The surface this binder covers on its target, a DUF2750 domain-containing protein from Providencia, has two kinds of terrain: helices that offer hydrophobic side chains, and strands whose edges offer backbone hydrogen bonds. The 94-residue minibinder met them with helices and strands of its own.

Target sequence: MNNNLFSPNDKEIKNVHALRPYQQYNYFVGKIADWEQVWSLGDGKNLVTAWNDEKCLFLPLWPAKAFVELCLTGEWANFTPMLFTLKHLMTEILPDMHEANIKVALMMQSDGKKH

Starting binder: MANIEIDIENLEIDLDDLSEEELADIIRKLLRAVGVISFGDDDEVNEEPKGEPGAPVIFARNDNLRWFLIDISELSSSALLRRRRRRRRRRRRR

In silico complex, binder last:
């Protein structure tokens, strides 16, 4: 199987998590523009969307599988990373989300201090 | 850029013709149109550089996070959109 996936090492992941939110946003955009790969999570067929206290629906997105795997905890432990092409994101997912009023959450981290 | 008013519902751009930088600019415009939520510690809220891509909200994740499964490839026909399903018209270039 020939997988050419963007795979940041642990050092890069640590550095990205230390960036300010706008820098993480630019990192996300740069990597998906370069690799044309976008990740979310779900059950292999359907994606997870989430809702916070403000009744704001969002779809979480990441530029690499490793970031998603760090979020597979708690109620999300049994979900799996799910890969899209950038073209699919730009031409179908984002337009459908816009119509449905679903926001994008970029670089979401599992809350290690939420407890 | 001349197409700052990108029509998110009618994106007819040949991605193969774009430089990585041009592609990134279009991606930012699409994300701004949809709306972006940013997560982090609320004690890390600081000024961001000029040219903000949207109005990110910095807050800690809370215990009231709820979730659904949704078929994003058929989003207009999903459970969230079934109440508004009169508008199914987006097909992948077929």
């Amino acid at each position: 199987m020939n997988n050419n996936l963007f795979s940041p090492n642990d050092k890069e992941i640590k550095n990205v998590h230390a960036l300010r939110p706008y820098q993480q946003y630019n990192y996300f955009v740069g990597k998906i523009a370069d690799w044309e790969q976008v990740w979310s999570l779900g059950d292999g067929k359907n994606l997870v969307t989430a809702w916070n206290d403000e009744k704001c629906l969002f779809l979480p997105l990441w530029p690499a599988k490793a970031f998603v795997e760090l979020c597979l905890t708690g109620e999300w432990a049994n979900f799996t990373p799910m890969l899209f092409t950038l073209k699919h994101l730009m031409t179908e997912i984002l337009p459908d989300m816009h119509e449905a009023n679903i926001k994008v959450a970029l670089m979401m981290q599992s809350d290690g201090k939420k407890h | 850029m001349a197409n700052i008013e990108i029509d998110i519902e009618n994106l007819e751009i040949d991605l193969d013709d774009l430089s990585e930088e041009e592609l990134a600019d279009i991606i930012r415009k699409l994300l701004r149109a949809v709306g972006v939520i940013s997560f982090g510690d609320d004690d890390e809220v600081n000024e961001e550089p000029k040219g903000e891509p949207g109005a990110p909200v910095i807050f800690a994740r809370n215990d009231n996070l709820r979730w659904f499964l949704i078929d994003i490839s058929e989003l207009s026909s999903s459970a969230l959109l079934r109440r508004r399903r009169r508008r199914r018209r987006r097909r992948r270039r077929r």

Every structure and binding effect here was computed, not measured. A script chose the mutations, applying each set to the binder's best design so far.

The first variant was I37V/R66K/F68A. These binder strand residues made backbone hydrogen bonds to target V104, W51 and T49, respectively, and F68 also lay against target W51 and L57. With the mutations, predicted engagement was preserved. All three backbone pairings survived, suggesting that they did not depend on the original side chains. The starting design stayed.

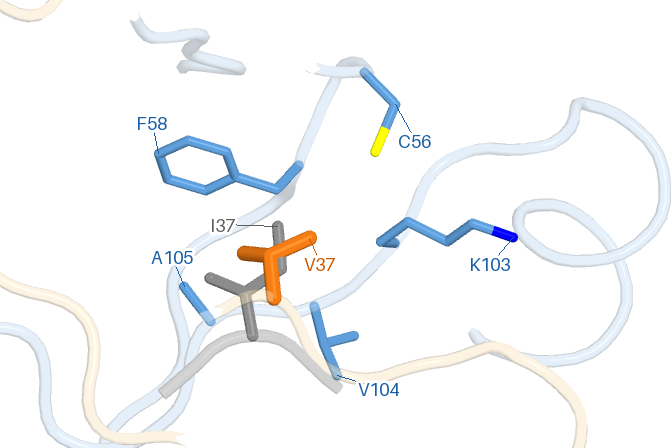
I37V near target F58, K103 and V104, with the old side chain gray, the new one orange and target residues blue. The close-ups each come from a single predicted structure, whose polar contacts are dashed; the text follows the consensus of the predictions, so the two can differ.

In S38L/G51L/I72L, only I72 had steady contacts beforehand, with target L47, F84 and I93. Introducing the leucines raised predicted binding, and all three were carried forward. Binder L38 settled among target P21, Y22, Y25 and L106, while L51 found no lasting partner and L72 kept target L47. Filling the hydrophobic patch beside position 38 is a plausible explanation, though that mutation was never tested alone.

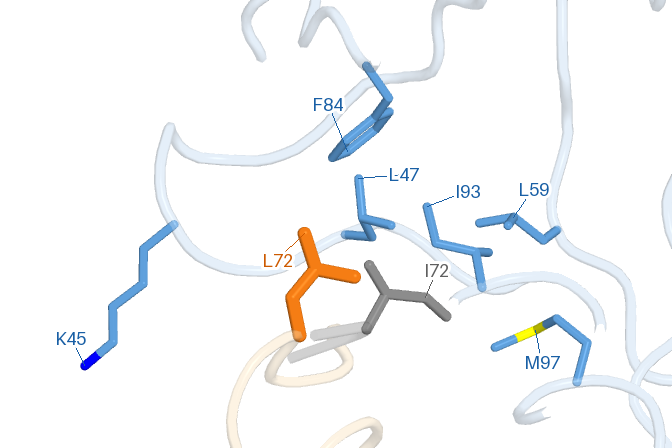
I72L among target L47, F84, I93 and M97.

L23E/L31F/G35V changed the binder's second helix and the loop after it. L23 had touched target L86 and M90, L31 had touched target L94, and G35 had bonded to the backbone of target V104. This form was predicted to perform far worse than the best design so far, and could not be placed reliably on the target. A buried charge, a crowded ring or the loss of glycine's flexibility could each be responsible.

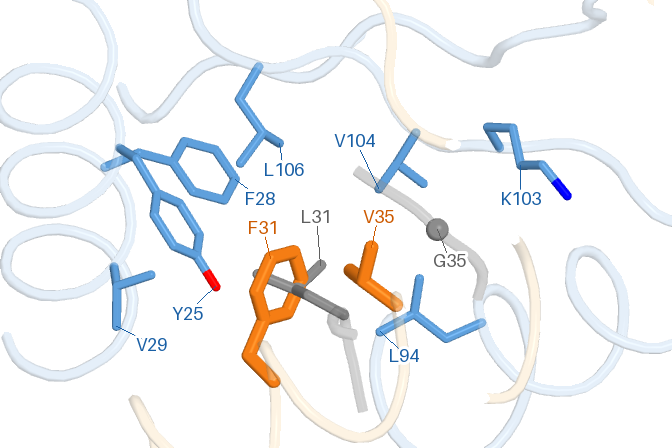
L31F and G35V laid onto the earlier design's pose, near target Y25, L94 and V104.

Next came L30F/E44D/L81M. Binder L30 rested on target M90 and L94, E44 formed a salt bridge with target R20, and L81 had no regular partner. Modelled engagement held about level, and the mutations were not kept. F30 covered the same residues, while the shorter D44 lost the salt bridge, which may therefore have contributed little.

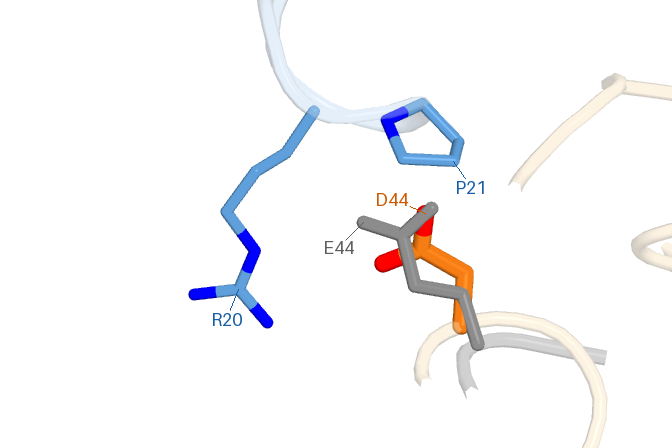
E44D beside target R20 and P21.

R66V replaced an arginine in the binder's third strand that lay against target W51 and paired with its backbone. It left predicted binding intact and was set aside. Valine did both jobs, so a positive charge seemed unnecessary here.

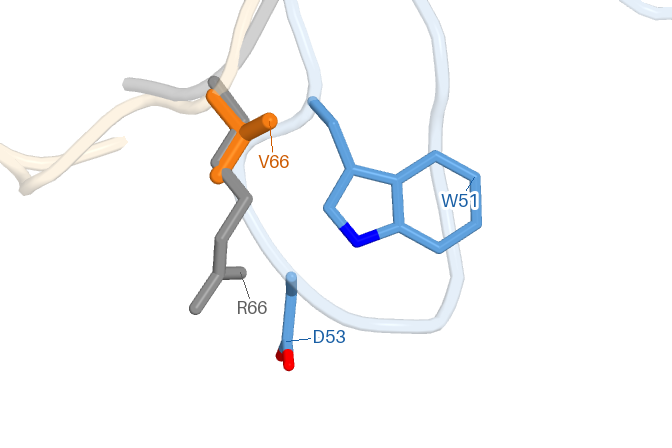
R66V beside target W51 and D53.

One position along, W67F altered a tryptophan that contacted target A50, W76 and F79 and hydrogen-bonded to E75. The variant was computed to be on a par with the best design so far, which stayed. Phenylalanine lost the hydrogen bond but kept both aromatic neighbours, which apparently sufficed.

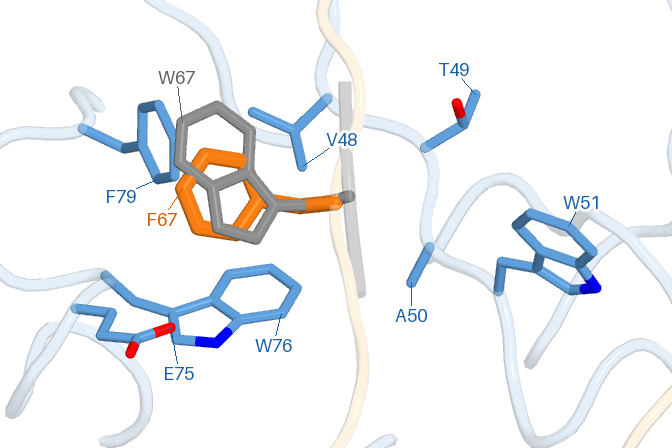
W67F near target A50, E75, W76 and F79.

L11P/S76A/A79Q changed a first-helix leucine touching target M90, a loop serine grazing target D96 and an alanine without steady contacts. Expected engagement was much the same, so nothing was adopted. Binder P11 met target T91 and P95 instead, perhaps compensating, while the loop positions gained nothing.

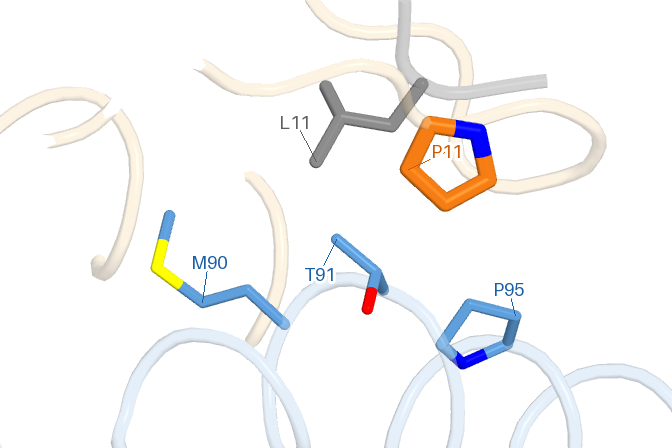
L11P near target M90, T91 and P95.

I8V/L38D/F39Y involved three hydrophobic residues. Binder I8 touched target L94, P95 and H98, L38 occupied the patch around target Y25, and F39 lay on target F58, A105 and M108. The mutations lowered predicted binding. V8 retained only target H98, and neither D38 nor Y39 held a steady contact. More polar side chains probably suited this greasy surface poorly, though the individual effects cannot be separated.

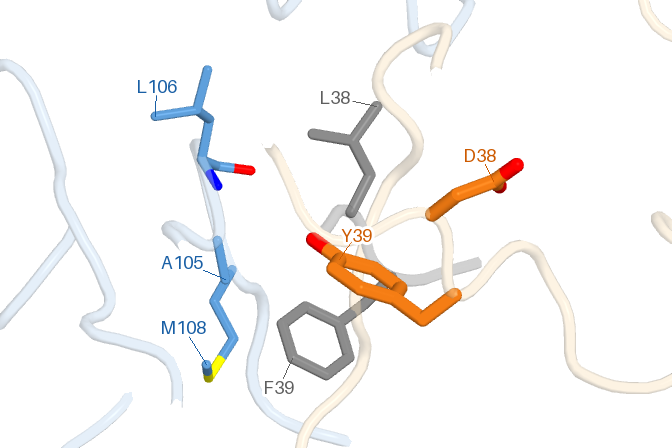
F39Y and L38D near target A105, L106 and M108, with the old binder laid onto the new pose.

F68A then returned alone, removing a ring that touched target T49, W51 and L57. This form performed better in the prediction and became the best design so far. Alanine kept the backbone pairing and the contact with target W51, and made another hydrogen bond to T49. A small side chain may let the strands sit more snugly. The first variant had that bond too without improving, so the accompanying sequence seems to matter.

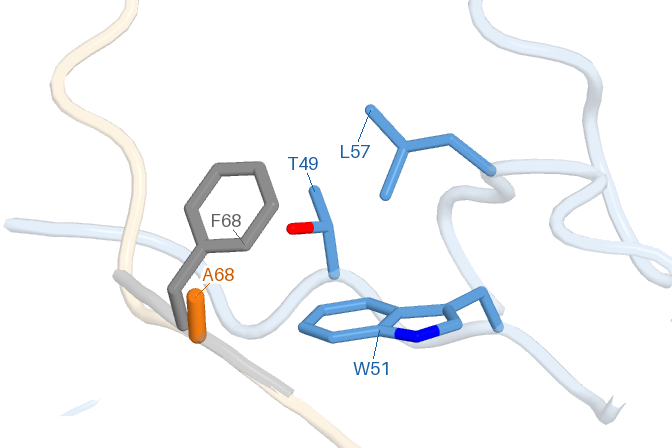
F68A beside target T49, W51 and L57.

In V34M/R61Q/L65W, binder V34 had contacted target L94, H98 and K103, R61 had skimmed residues including target Q109, and L65 had rested on target N52 and F58. Predicted engagement was unchanged, and the set was dropped. M34 reached target M97 and V104, Q61 settled on Q109, and W65 added target W51 and M108. Lost contacts at binder I26 and L31 may have offset these gains.

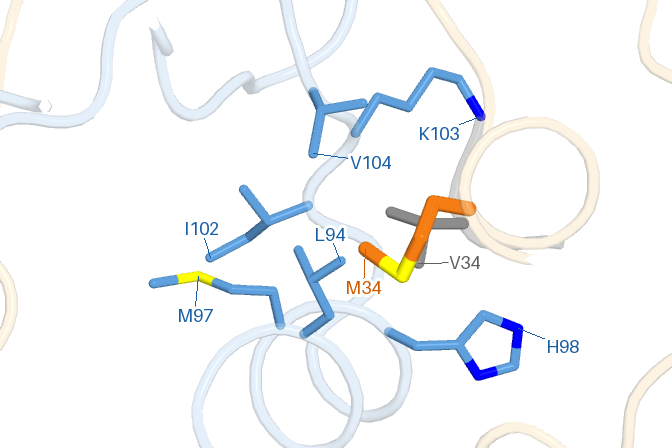
V34M among target L94, M97, H98 and V104.

L75F enlarged a loop residue that only brushed target M97, E99 and A100. It left computed binding about where it was, so leucine stayed. The ring lay against target M97, A100 and I102, but that extra contact apparently added little.

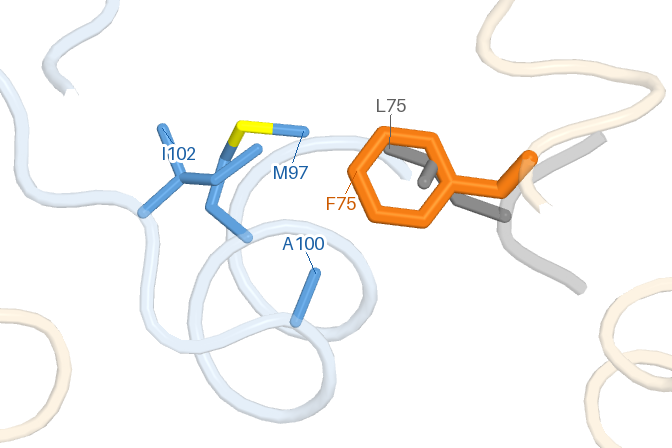
L75F near target M97, A100 and I102.

G40N/R66K/L69K changed three strand residues: G40 was just within reach of target P21, R66 paired with target W51, and L69 sat among target N46, V48 and F79. The variant was predicted to fare worse than the best design so far. N40 touched P21 and K66 gained a salt bridge to target D53, but K69 lost all of leucine's contacts. Since position 66 had tolerated changes, a charge at the largely hydrophobic site of position 69 is the likeliest suspect, though unproven.

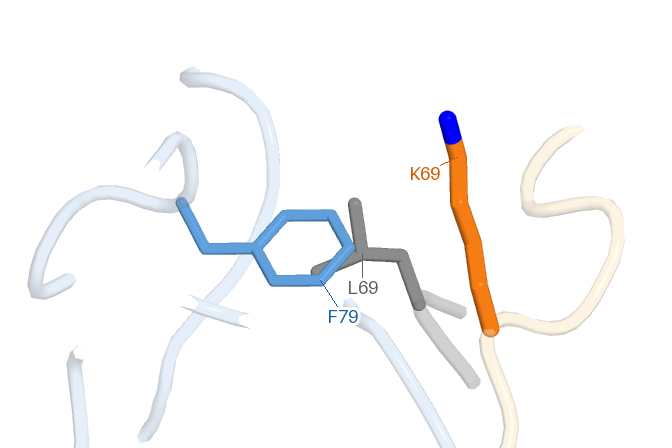
L69K near target F79, with the old binder laid onto the new pose.

E52P/D71P/L75F combined three loosely engaged positions. Binder E52 had no steady partner, D71 grazed target N46, and L75 hovered by target M97. With these mutations, modelled engagement was enhanced, and all were kept. F75 now lay on target L47, I93 and D96, a different site from before, while the prolines made little or no contact. Because L75F alone had not helped, the prolines may have stiffened the chain or redirected the ring.

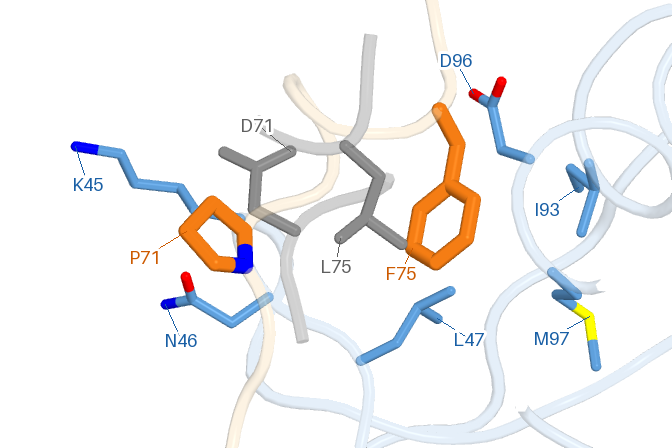
L75F and D71P near target N46, L47, I93 and D96, with the old binder laid onto the new pose.

D63L removed a binder loop charge that sat close to the like-charged target D111. It sharply lowered predicted binding. Leucine hardly reached D111, and contacts shifted around target P21 and Y22, but neither readily explains so large a loss. The aspartate may have supported the loop's shape.

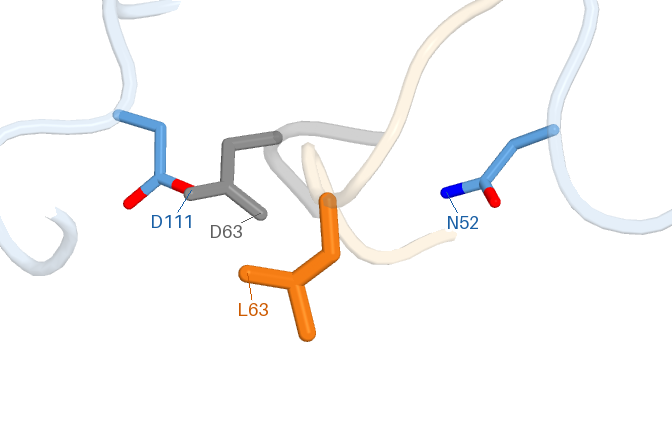
D63L near target N52 and D111.

E20K reversed a charge on the binder's second helix, where glutamate touched target A33 and the acidic D34. This form performed worse in the model than the best design so far. Lysine touched D34 without forming a salt bridge and lost A33, so fit may have mattered more than charge.

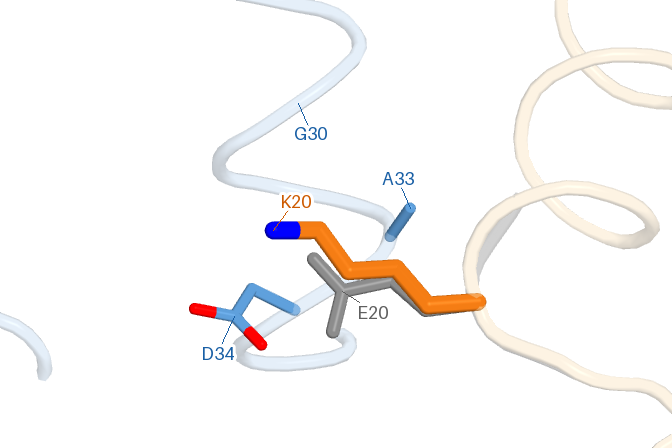
E20K beside target G30, A33 and D34.

S76Y replaced a loop serine at the fringe of target E92. Expected engagement was impaired. Tyrosine reached target H88, but binder L11, L31 and P56 lost contacts elsewhere. Alanine had been tolerated here in an earlier combination, so the bulky ring may have nudged the binder out of position.

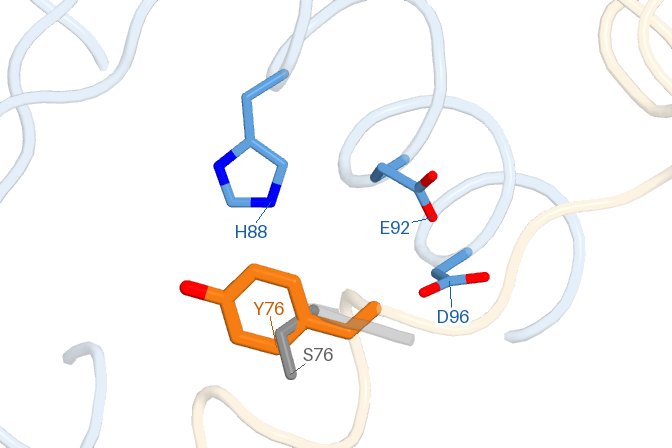
S76Y near target H88, E92 and D96.

R83Y changed an arginine in the binder's tail that formed salt bridges with target D96 and E99. Predicted binding remained intact, and the mutation was not kept. Tyrosine made no lasting contact, suggesting that those bridges were dispensable.

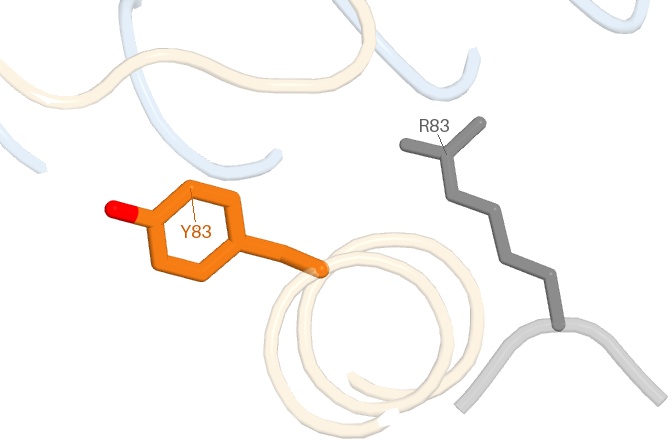
R83Y with the old binder laid onto the new pose and no target residue close enough to draw.

The best design overall carried S38L/G51L/E52P/F68A/D71P/I72L/L75F. It was predicted to bind far better than the start, with a confidently modelled interface.

Final binder: MANIEIDIENLEIDLDDLSEEELADIIRKLLRAVGVILFGDDDEVNEEPKLPPGAPVIFARNDNLRWALIPLSEFSSSALLRRRRRRRRRRRRR

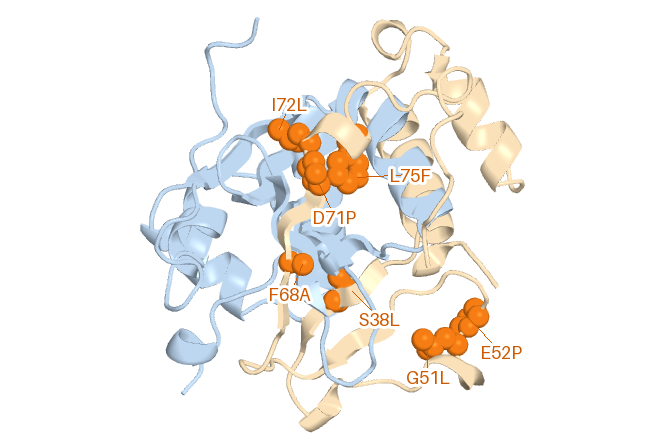
The final complex, with the target pale blue, the binder pale orange and side chains that differ from the start as orange spheres.

For this target, the predictions favor hydrophobic packing around paired strands. Binder L23, I27, L30, L31 and V34 supply aliphatic side chains to the target helices, especially around M90 and L94. Binder G35 and I37 pair with the target strand at V104, followed by hydrophobic residues at 38 and 39. Binder positions 66 to 70 pair with target L47 to W51, favoring an aromatic ring at 67, a small residue at 68 and leucine at 69, while 66 is permissive. Phenylalanine at 75 is favored in company with prolines at 52 and 71.

The predictions argue for keeping binder D63 and E20 despite their acidic neighbours, and for keeping position 76 small. They also caution against charges at 23, 38 and 69 or added bulk at 31 and 35, though that evidence comes from combined mutations. Extra contacts and peripheral salt bridges were, by themselves, poor guides to predicted binding.